# Mutating a minibinder against an S1 motif domain-containing protein

The target is an S1 motif domain-containing protein from a viral metagenome.

Target sequence: MKLVSPYRNIKQNARISIEPYHMNSDIKNNMKIILKKKMEKKCNKIGYIDEVYRIVEYSDGFMPPENLNGNAIYDITFHCKICMPVVNSIIIGQIRVINQELIVAIHGPIMIFIPKENVDTNIWNISDGYINKISNIKLILGDHIKIKISDNRVNQNDNQIKSIGKLQETATTDEINNFFGNKCIANSKIHHDLPEISDNENSDSNFIL

Starting binder sequence: QSDEELEKRAKKYGKVLFKQLMKEAGAESKFSDEELEFHLDIISFLFYLLMKKAKGKMSVEEIFKKIYKKFKDLFKNQ

Folding the sequences together gives this model.
């Protein structure tokens, strides 16, 4: 099973409203500032926008007749880094909640829910916590675990992605370092790893509560 | 009926459930605002998932009771 970074560099389109005092020779930079304030560290339907890098291009401004404040509407294309986990991929999360019914793990803006029904009891003894039957490792708060993503929920303007996952194994130190080890998010591997699916229209519905 | 409307309703009911769980655990003053918001998100999302799975076959009260019984001790070890 292959670890897949949930981060991707992509281009997106947006429509923004620009106030008259920002319509000057520095308009491209003004657009970027406005776009970052509105969209950075928030979800849209494609994923969580971690960083807006730059405006790639923009339309002529349009001032609809009903727009009484004098603002112009611009169609823009911008380059950004998004976070969106791929269904059926494996990611590493750090445990923030662990009890008899549920594990919740975090990876950046991703909150991953692992109900106990998503734990394979052939691999894990769940009588007293979560103990791997082979390694005899007991999971505790703060541990890094590998999680297979079953489903994602992304809402406009949320500051987190909510995911459902299936517990795999503990992450080894090497796996953690490789998954997080290129701390520079602009690493060329991340830039060239385009996801095959960008939305979760066919998400796994096998959620167990 | 939409997932957005369902999730909004779930946040409302999850907030009520979360307050009850915190009061009964005696934990209301033990957590920072960030910790409280984190746990509220968890409970609200669990409410949403149950409401979605039930597809209207369970009342909100039944869902509330199910989550409450399942997670009443959630915060006692925090």

All structures and outcomes here are computational predictions, and none has been tested experimentally.

## Ile42Val

The starting design is our first reference, the best design so far, on which each variant is built and against which it is judged. Ile42, in binder helix 2, rests against the target's strand residues Val104, Met111 and Phe113. With valine here, computed binding goes up, and the variant becomes the reference.

Val42 keeps only the Val104 contact, and binder Leu46 loses touch with Phe113. The contacts do not explain the gain.

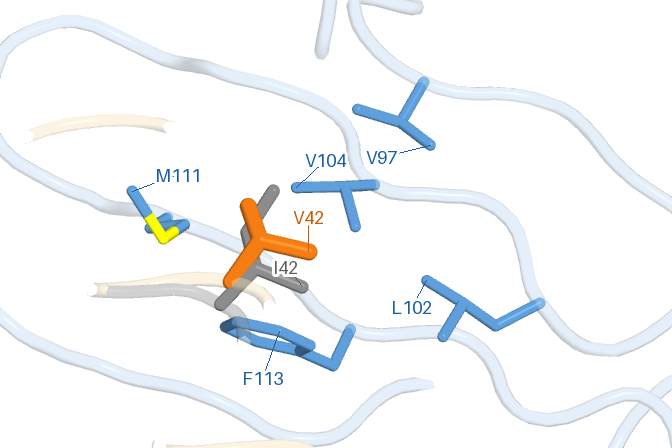
Ile42Val, with the old side chain gray, the new one orange, and target Val97, Leu102, Val104, Met111 and Phe113 blue. In every panel, a dashed line is a polar contact in that particular model; only those that persist from model to model count as bonds in the text.

## Leu49Val

Further along helix 2, Leu49 lies against target Phe113 and Ile164. Shortening it to valine is predicted to impair binding, so leucine stays.

Val49 reaches only Ile164, and binder Phe38 loses its contact with target Ile106. Valine is probably too short to cover this hydrophobic patch as leucine does.

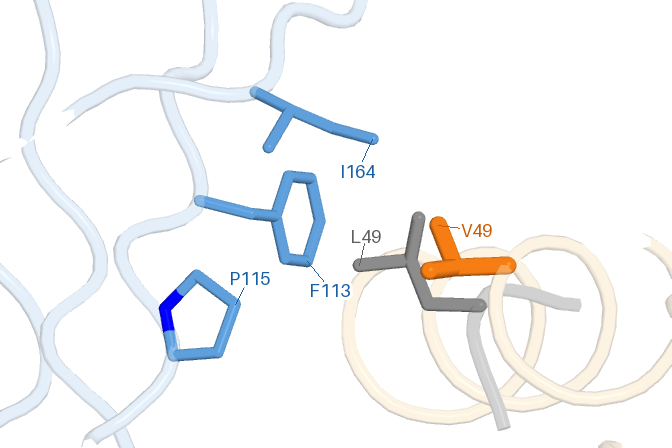
Leu49Val beside target Phe113, Pro115 and Ile164.

## Phe45Thr

The ring of Phe45, also in helix 2, contacts target Phe113, Arg153 and Lys162. When threonine replaces it, predicted affinity is far lower, and the reference stands.

Thr45 still touches Phe113 and forms a hydrogen bond to Lys162, while binder Asp41 trades its packing against Lys162 for a salt bridge. These polar interactions apparently cannot replace a broad ring, which can lie against both an aromatic neighbor and the long side chains of arginine and lysine.

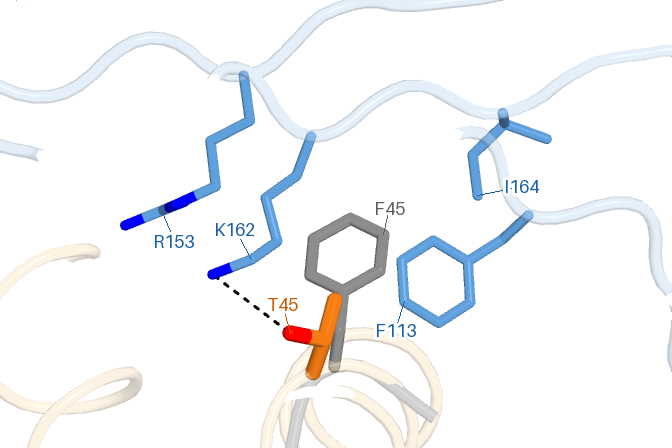
Phe45Thr among target Phe113, Arg153, Lys162 and Ile164.

## Phe45Asp

This mutation puts a negative charge where the same ring meets target Phe113 and the positive Arg153 and Lys162. It is predicted to be severely damaging and is dropped.

The variant cannot be placed reliably on the target, so its contacts are unknown. Losing the ring and stripping water from a carboxylate are both plausible costs.

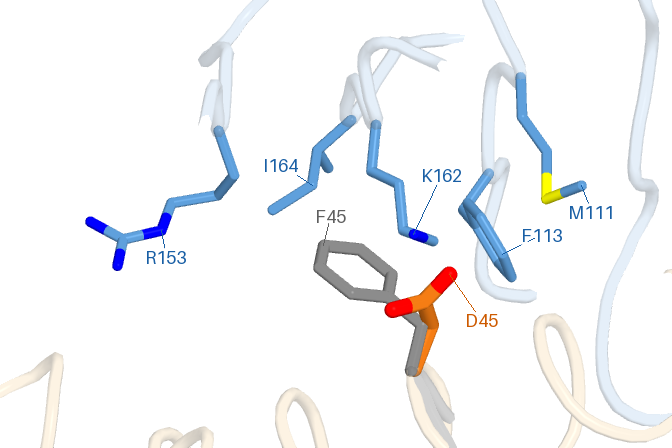
Phe45Asp laid onto the reference pose, with target Met111, Phe113, Arg153, Lys162 and Ile164.

## Leu49Asp

Aspartate now replaces binder Leu49, the partner of target Phe113 and Ile164. Computed binding goes down sharply, and leucine is retained.

Again, no trustworthy bound arrangement emerges. Aspartate branches much as leucine does, but its charge probably suits neither the hydrophobic patch nor the target's nearby Asp151.

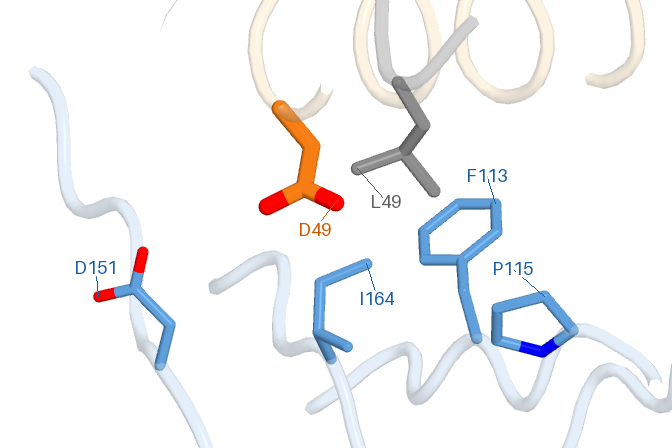
Leu49Asp with target Phe113, Pro115, Asp151 and Ile164.

## Lys52Arg

Lys52, in binder helix 2, has no consistent partner on the target. Arginine at this position is predicted to boost binding and is carried forward.

Arg52 forms a salt bridge with target Asp151, and binder Asp3 and Glu7 gain packing against target Arg153. Since the charge is unchanged, the benefit likely comes from arginine's longer reach and its flat guanidinium group, which pairs well with a carboxylate.

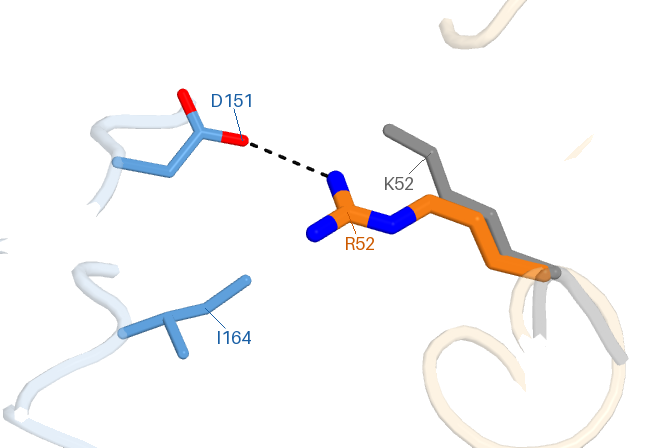
Lys52Arg near target Asp151 and Ile164.

## Arg52Trp

Next, tryptophan replaces the binder arginine that bridges to target Asp151. Predicted affinity is much lower, so the reference keeps Arg52.

Trp52 finds no lasting contact, and binder Glu7 loses its packing against target Arg153. The position seems to reward a well-placed positive charge rather than bulk.

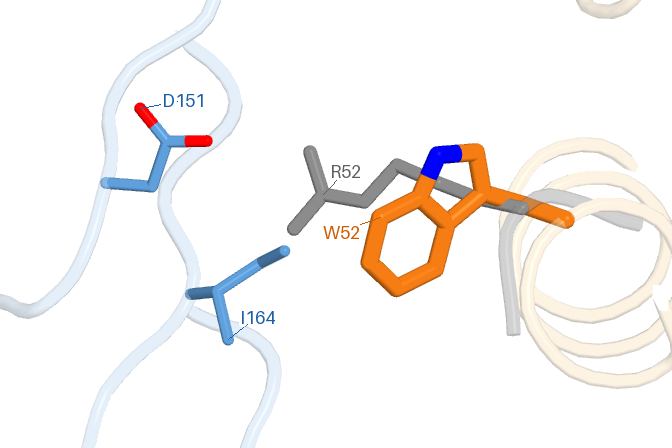
Arg52Trp near target Asp151 and Ile164.

## Tyr48Met

Tyr48, in helix 2, leans against target Arg153. Mutation to methionine is predicted to diminish binding greatly and is not kept.

Met48 does not engage the target consistently. Binder Asp3 and Phe45 also lose packing against Arg153, and Phe45 against target Lys162. New contacts appear, including binder Phe38 with target Val104 and binder Leu49 with target Pro115. This redistribution suggests that the tyrosine helps seat the binder against Arg153.

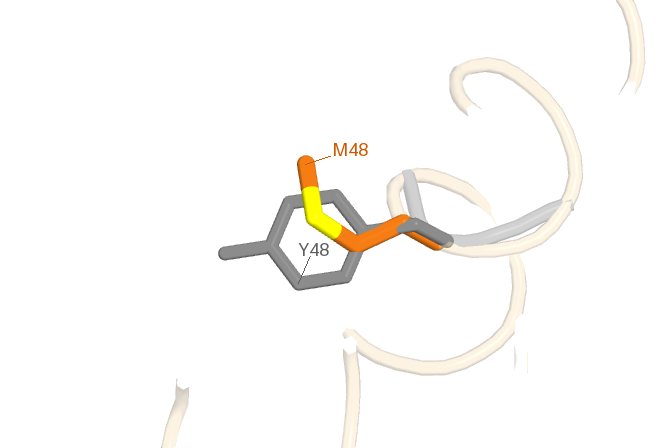
Tyr48Met, with the reference binder laid onto the new pose and no target residue close enough to draw.

## Glu7Asp

Glu7, in binder helix 1, lies along target Arg153, forms a salt bridge with it, and hydrogen bonds to the target's loop residue Asn155. With aspartate, computed binding goes down, and glutamate stays.

Asp7 only grazes those partners, although binder Asp3 gains a backbone hydrogen bond to Arg153. One methylene fewer probably leaves the carboxylate short of where it is needed.

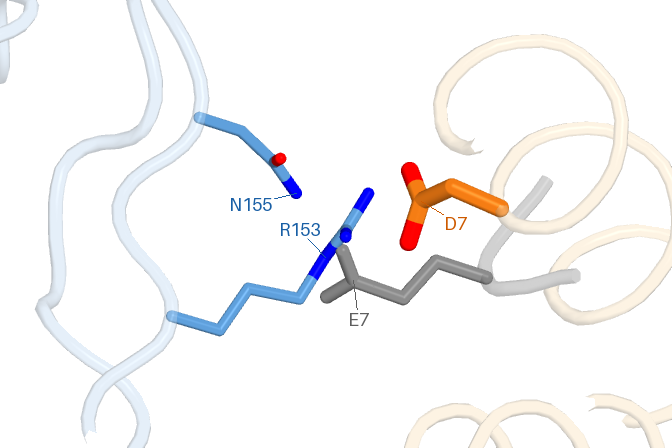
Glu7Asp with target Arg153 and Asn155.

## Asp41Glu

In helix 2, Asp41 touches target Met111 and Lys162. Lengthening it to glutamate leaves predicted affinity about the same, and the reference is unchanged.

Glu41 keeps both contacts and adds a salt bridge to Lys162. The cost of desolvating and ordering a longer side chain may cancel what the bridge offers.

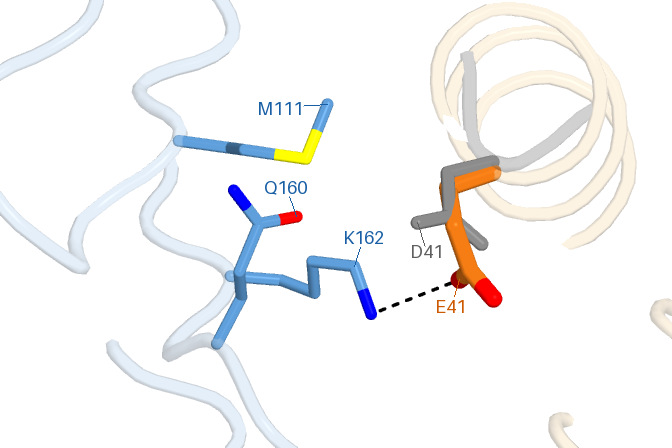
Asp41Glu beside target Met111, Gln160 and Lys162.

## Asp3Glu

Asp3, in helix 1, sits against target Arg153 and forms a salt bridge with it. Glutamate is predicted to be tolerated, with no clear gain, and is not adopted.

Glu3 makes only marginal contact with Arg153. This pairing may matter little, perhaps because binder Glu7 engages the same arginine.

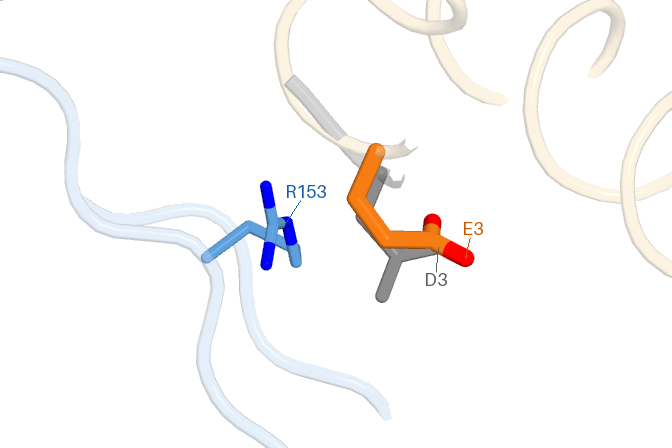
Asp3Glu with target Arg153.

## Lys23Arg

Binder Lys23, in helix 1, makes no regular contact with the target. Computed binding hardly moves when it becomes arginine, so lysine remains.

Arg23 finds no partner either, which likely explains why the exchange is neutral.

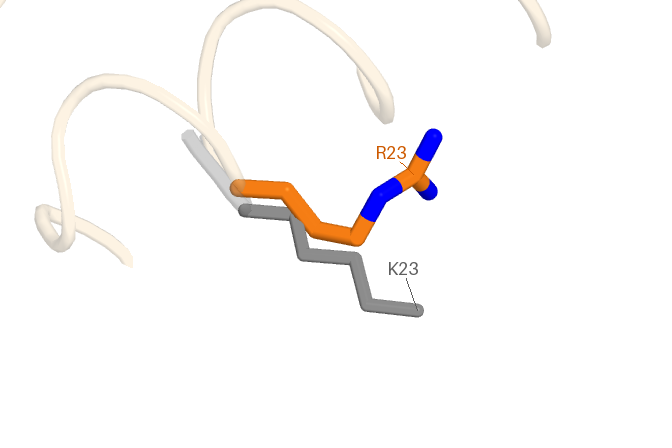
Lys23Arg, with no target residue near enough to draw.

## Phe45Glu

In the current reference, binder Phe45 touches target Phe113, Arg153, Lys162 and Ile164. Replacing it with glutamate is predicted to impair binding severely, and the ring is kept.

Glu45 contacts Phe113 and forms salt bridges with Arg153 and Lys162, but binder Asp3 loses its own bridge to Arg153. As with threonine and aspartate, a polar group appears to be a poor substitute for aromatic packing, even with complementary charges.

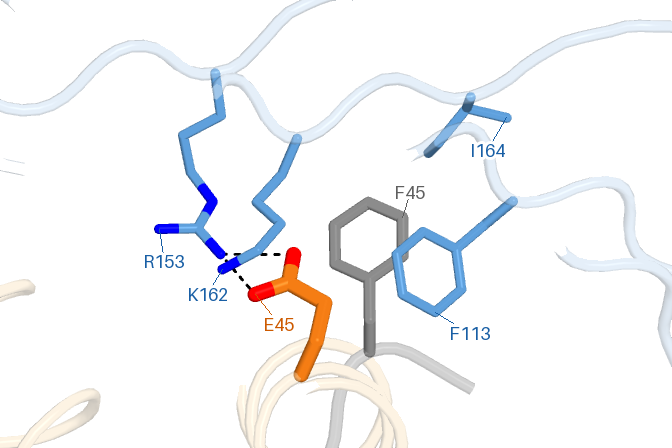
Phe45Glu among target Phe113, Arg153, Lys162 and Ile164.

## Leu49Trp

Binder Leu49, which in this reference contacts target Ile164, is enlarged to tryptophan. Predicted affinity is far lower, and the variant is set aside.

Trp49 touches Ile164 but gains no partner, and binder Glu7 loses packing against target Arg153. These changes hardly account for so large a drop. Together with valine and aspartate, the result suggests a site suited to a medium-sized hydrophobic group.

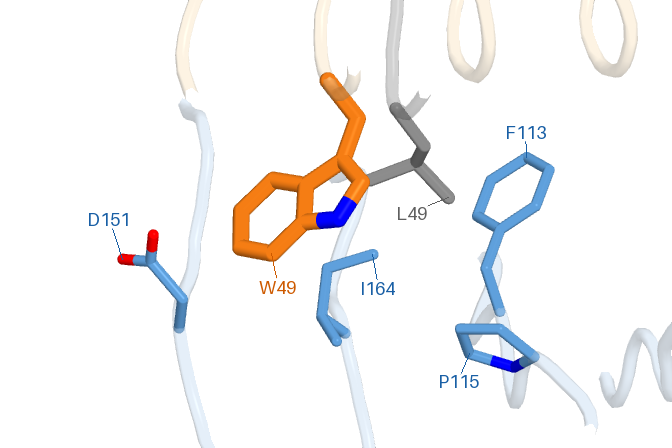
Leu49Trp with target Phe113, Pro115, Asp151 and Ile164.

## Lys8Arg

Lys8, in binder helix 1, lacks a stable target contact. The change to arginine is predicted to be roughly neutral and is not carried forward.

Arg8 is likewise unengaged, so its guanidinium group presumably has little to add.

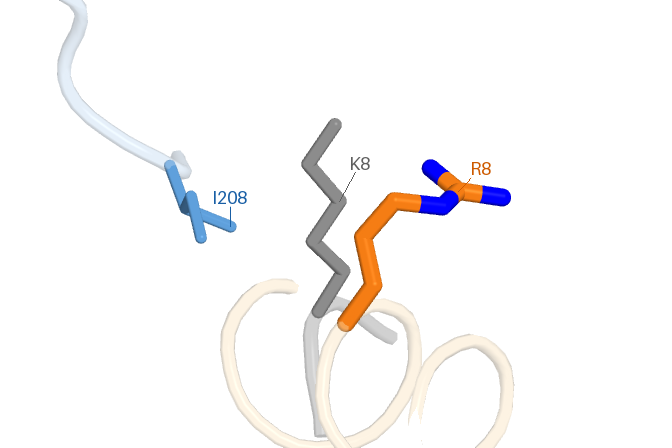
Lys8Arg with target Ile208.

## Lys70Met

Lys70, in binder helix 3, rests against the target's loop residue Glu101 and forms a salt bridge with it. Methionine here is predicted to be advantageous, giving a new reference.

Met70 keeps the contact without the bridge. Binder Val42 gains contacts with target Met111 and Phe113, while binder Glu7 and Asp41 lose some packing. A neutral side chain may be cheaper to bury, or may let the hydrophobic center settle more closely.

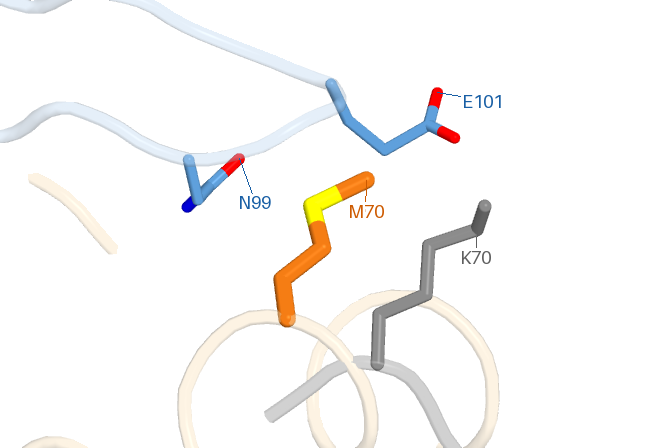
Lys70Met beside target Asn99 and Glu101.

## Lys66Arg

One helical turn away, binder Lys66 has no persistent target contact. Mutating it to arginine is predicted to improve binding, and the change is kept.

Arg66 lies against target Glu101 and forms a salt bridge with it, while binder Met70 now also touches target Asn99. Arginine plausibly supplies the charge partner that Glu101 lost with Lys70Met.

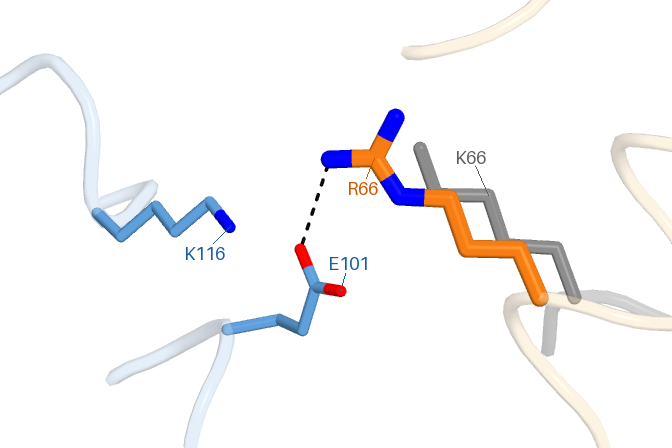
Lys66Arg near target Glu101 and Lys116.

## The design with Ile42Val, Lys52Arg, Lys66Arg and Lys70Met

The best design overall carries these four mutations. Its predicted affinity is far higher than that of the starting design, and its interface is modelled with confidence.

Final binder sequence: QSDEELEKRAKKYGKVLFKQLMKEAGAESKFSDEELEFHLDVISFLFYLLMRKAKGKMSVEEIFKRIYKMFKDLFKNQ

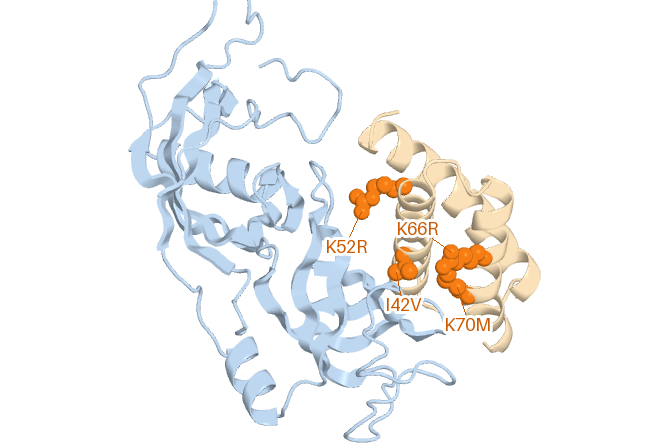
The final complex, with the target pale blue, the binder pale orange, and side chains that differ from the start as orange spheres.

## What this target wants from a binder

The predictions favor a hydrophobic face on helix 2 laid across the target's strands. They prefer aromatic rings at binder positions 45 and 48, both against target Arg153, with Phe45 also meeting Phe113 and Lys162. Size matters alongside them: valine is favored over isoleucine at 42, and leucine over valine or tryptophan at 49. Binder Phe38, Leu46 and Phe71 extend the hydrophobic surface, though no variant tests them.

Around this center, the predictions favor charges long enough to reach their partners: binder Glu7 for target Arg153 and Asn155, Arg52 for target Asp151, and Arg66 for target Glu101. Methionine is preferred to lysine at binder position 70, and Arg66 is tested only in its company.

The changes to avoid are polar replacements for binder Phe45 or Leu49, loss of the Tyr48 ring, tryptophan at 52 and a shorter acid at 7. Conservative mutations at 3, 8, 23 and 41 make little difference. An added salt bridge does not by itself raise computed binding, particularly when it comes at the cost of aromatic packing.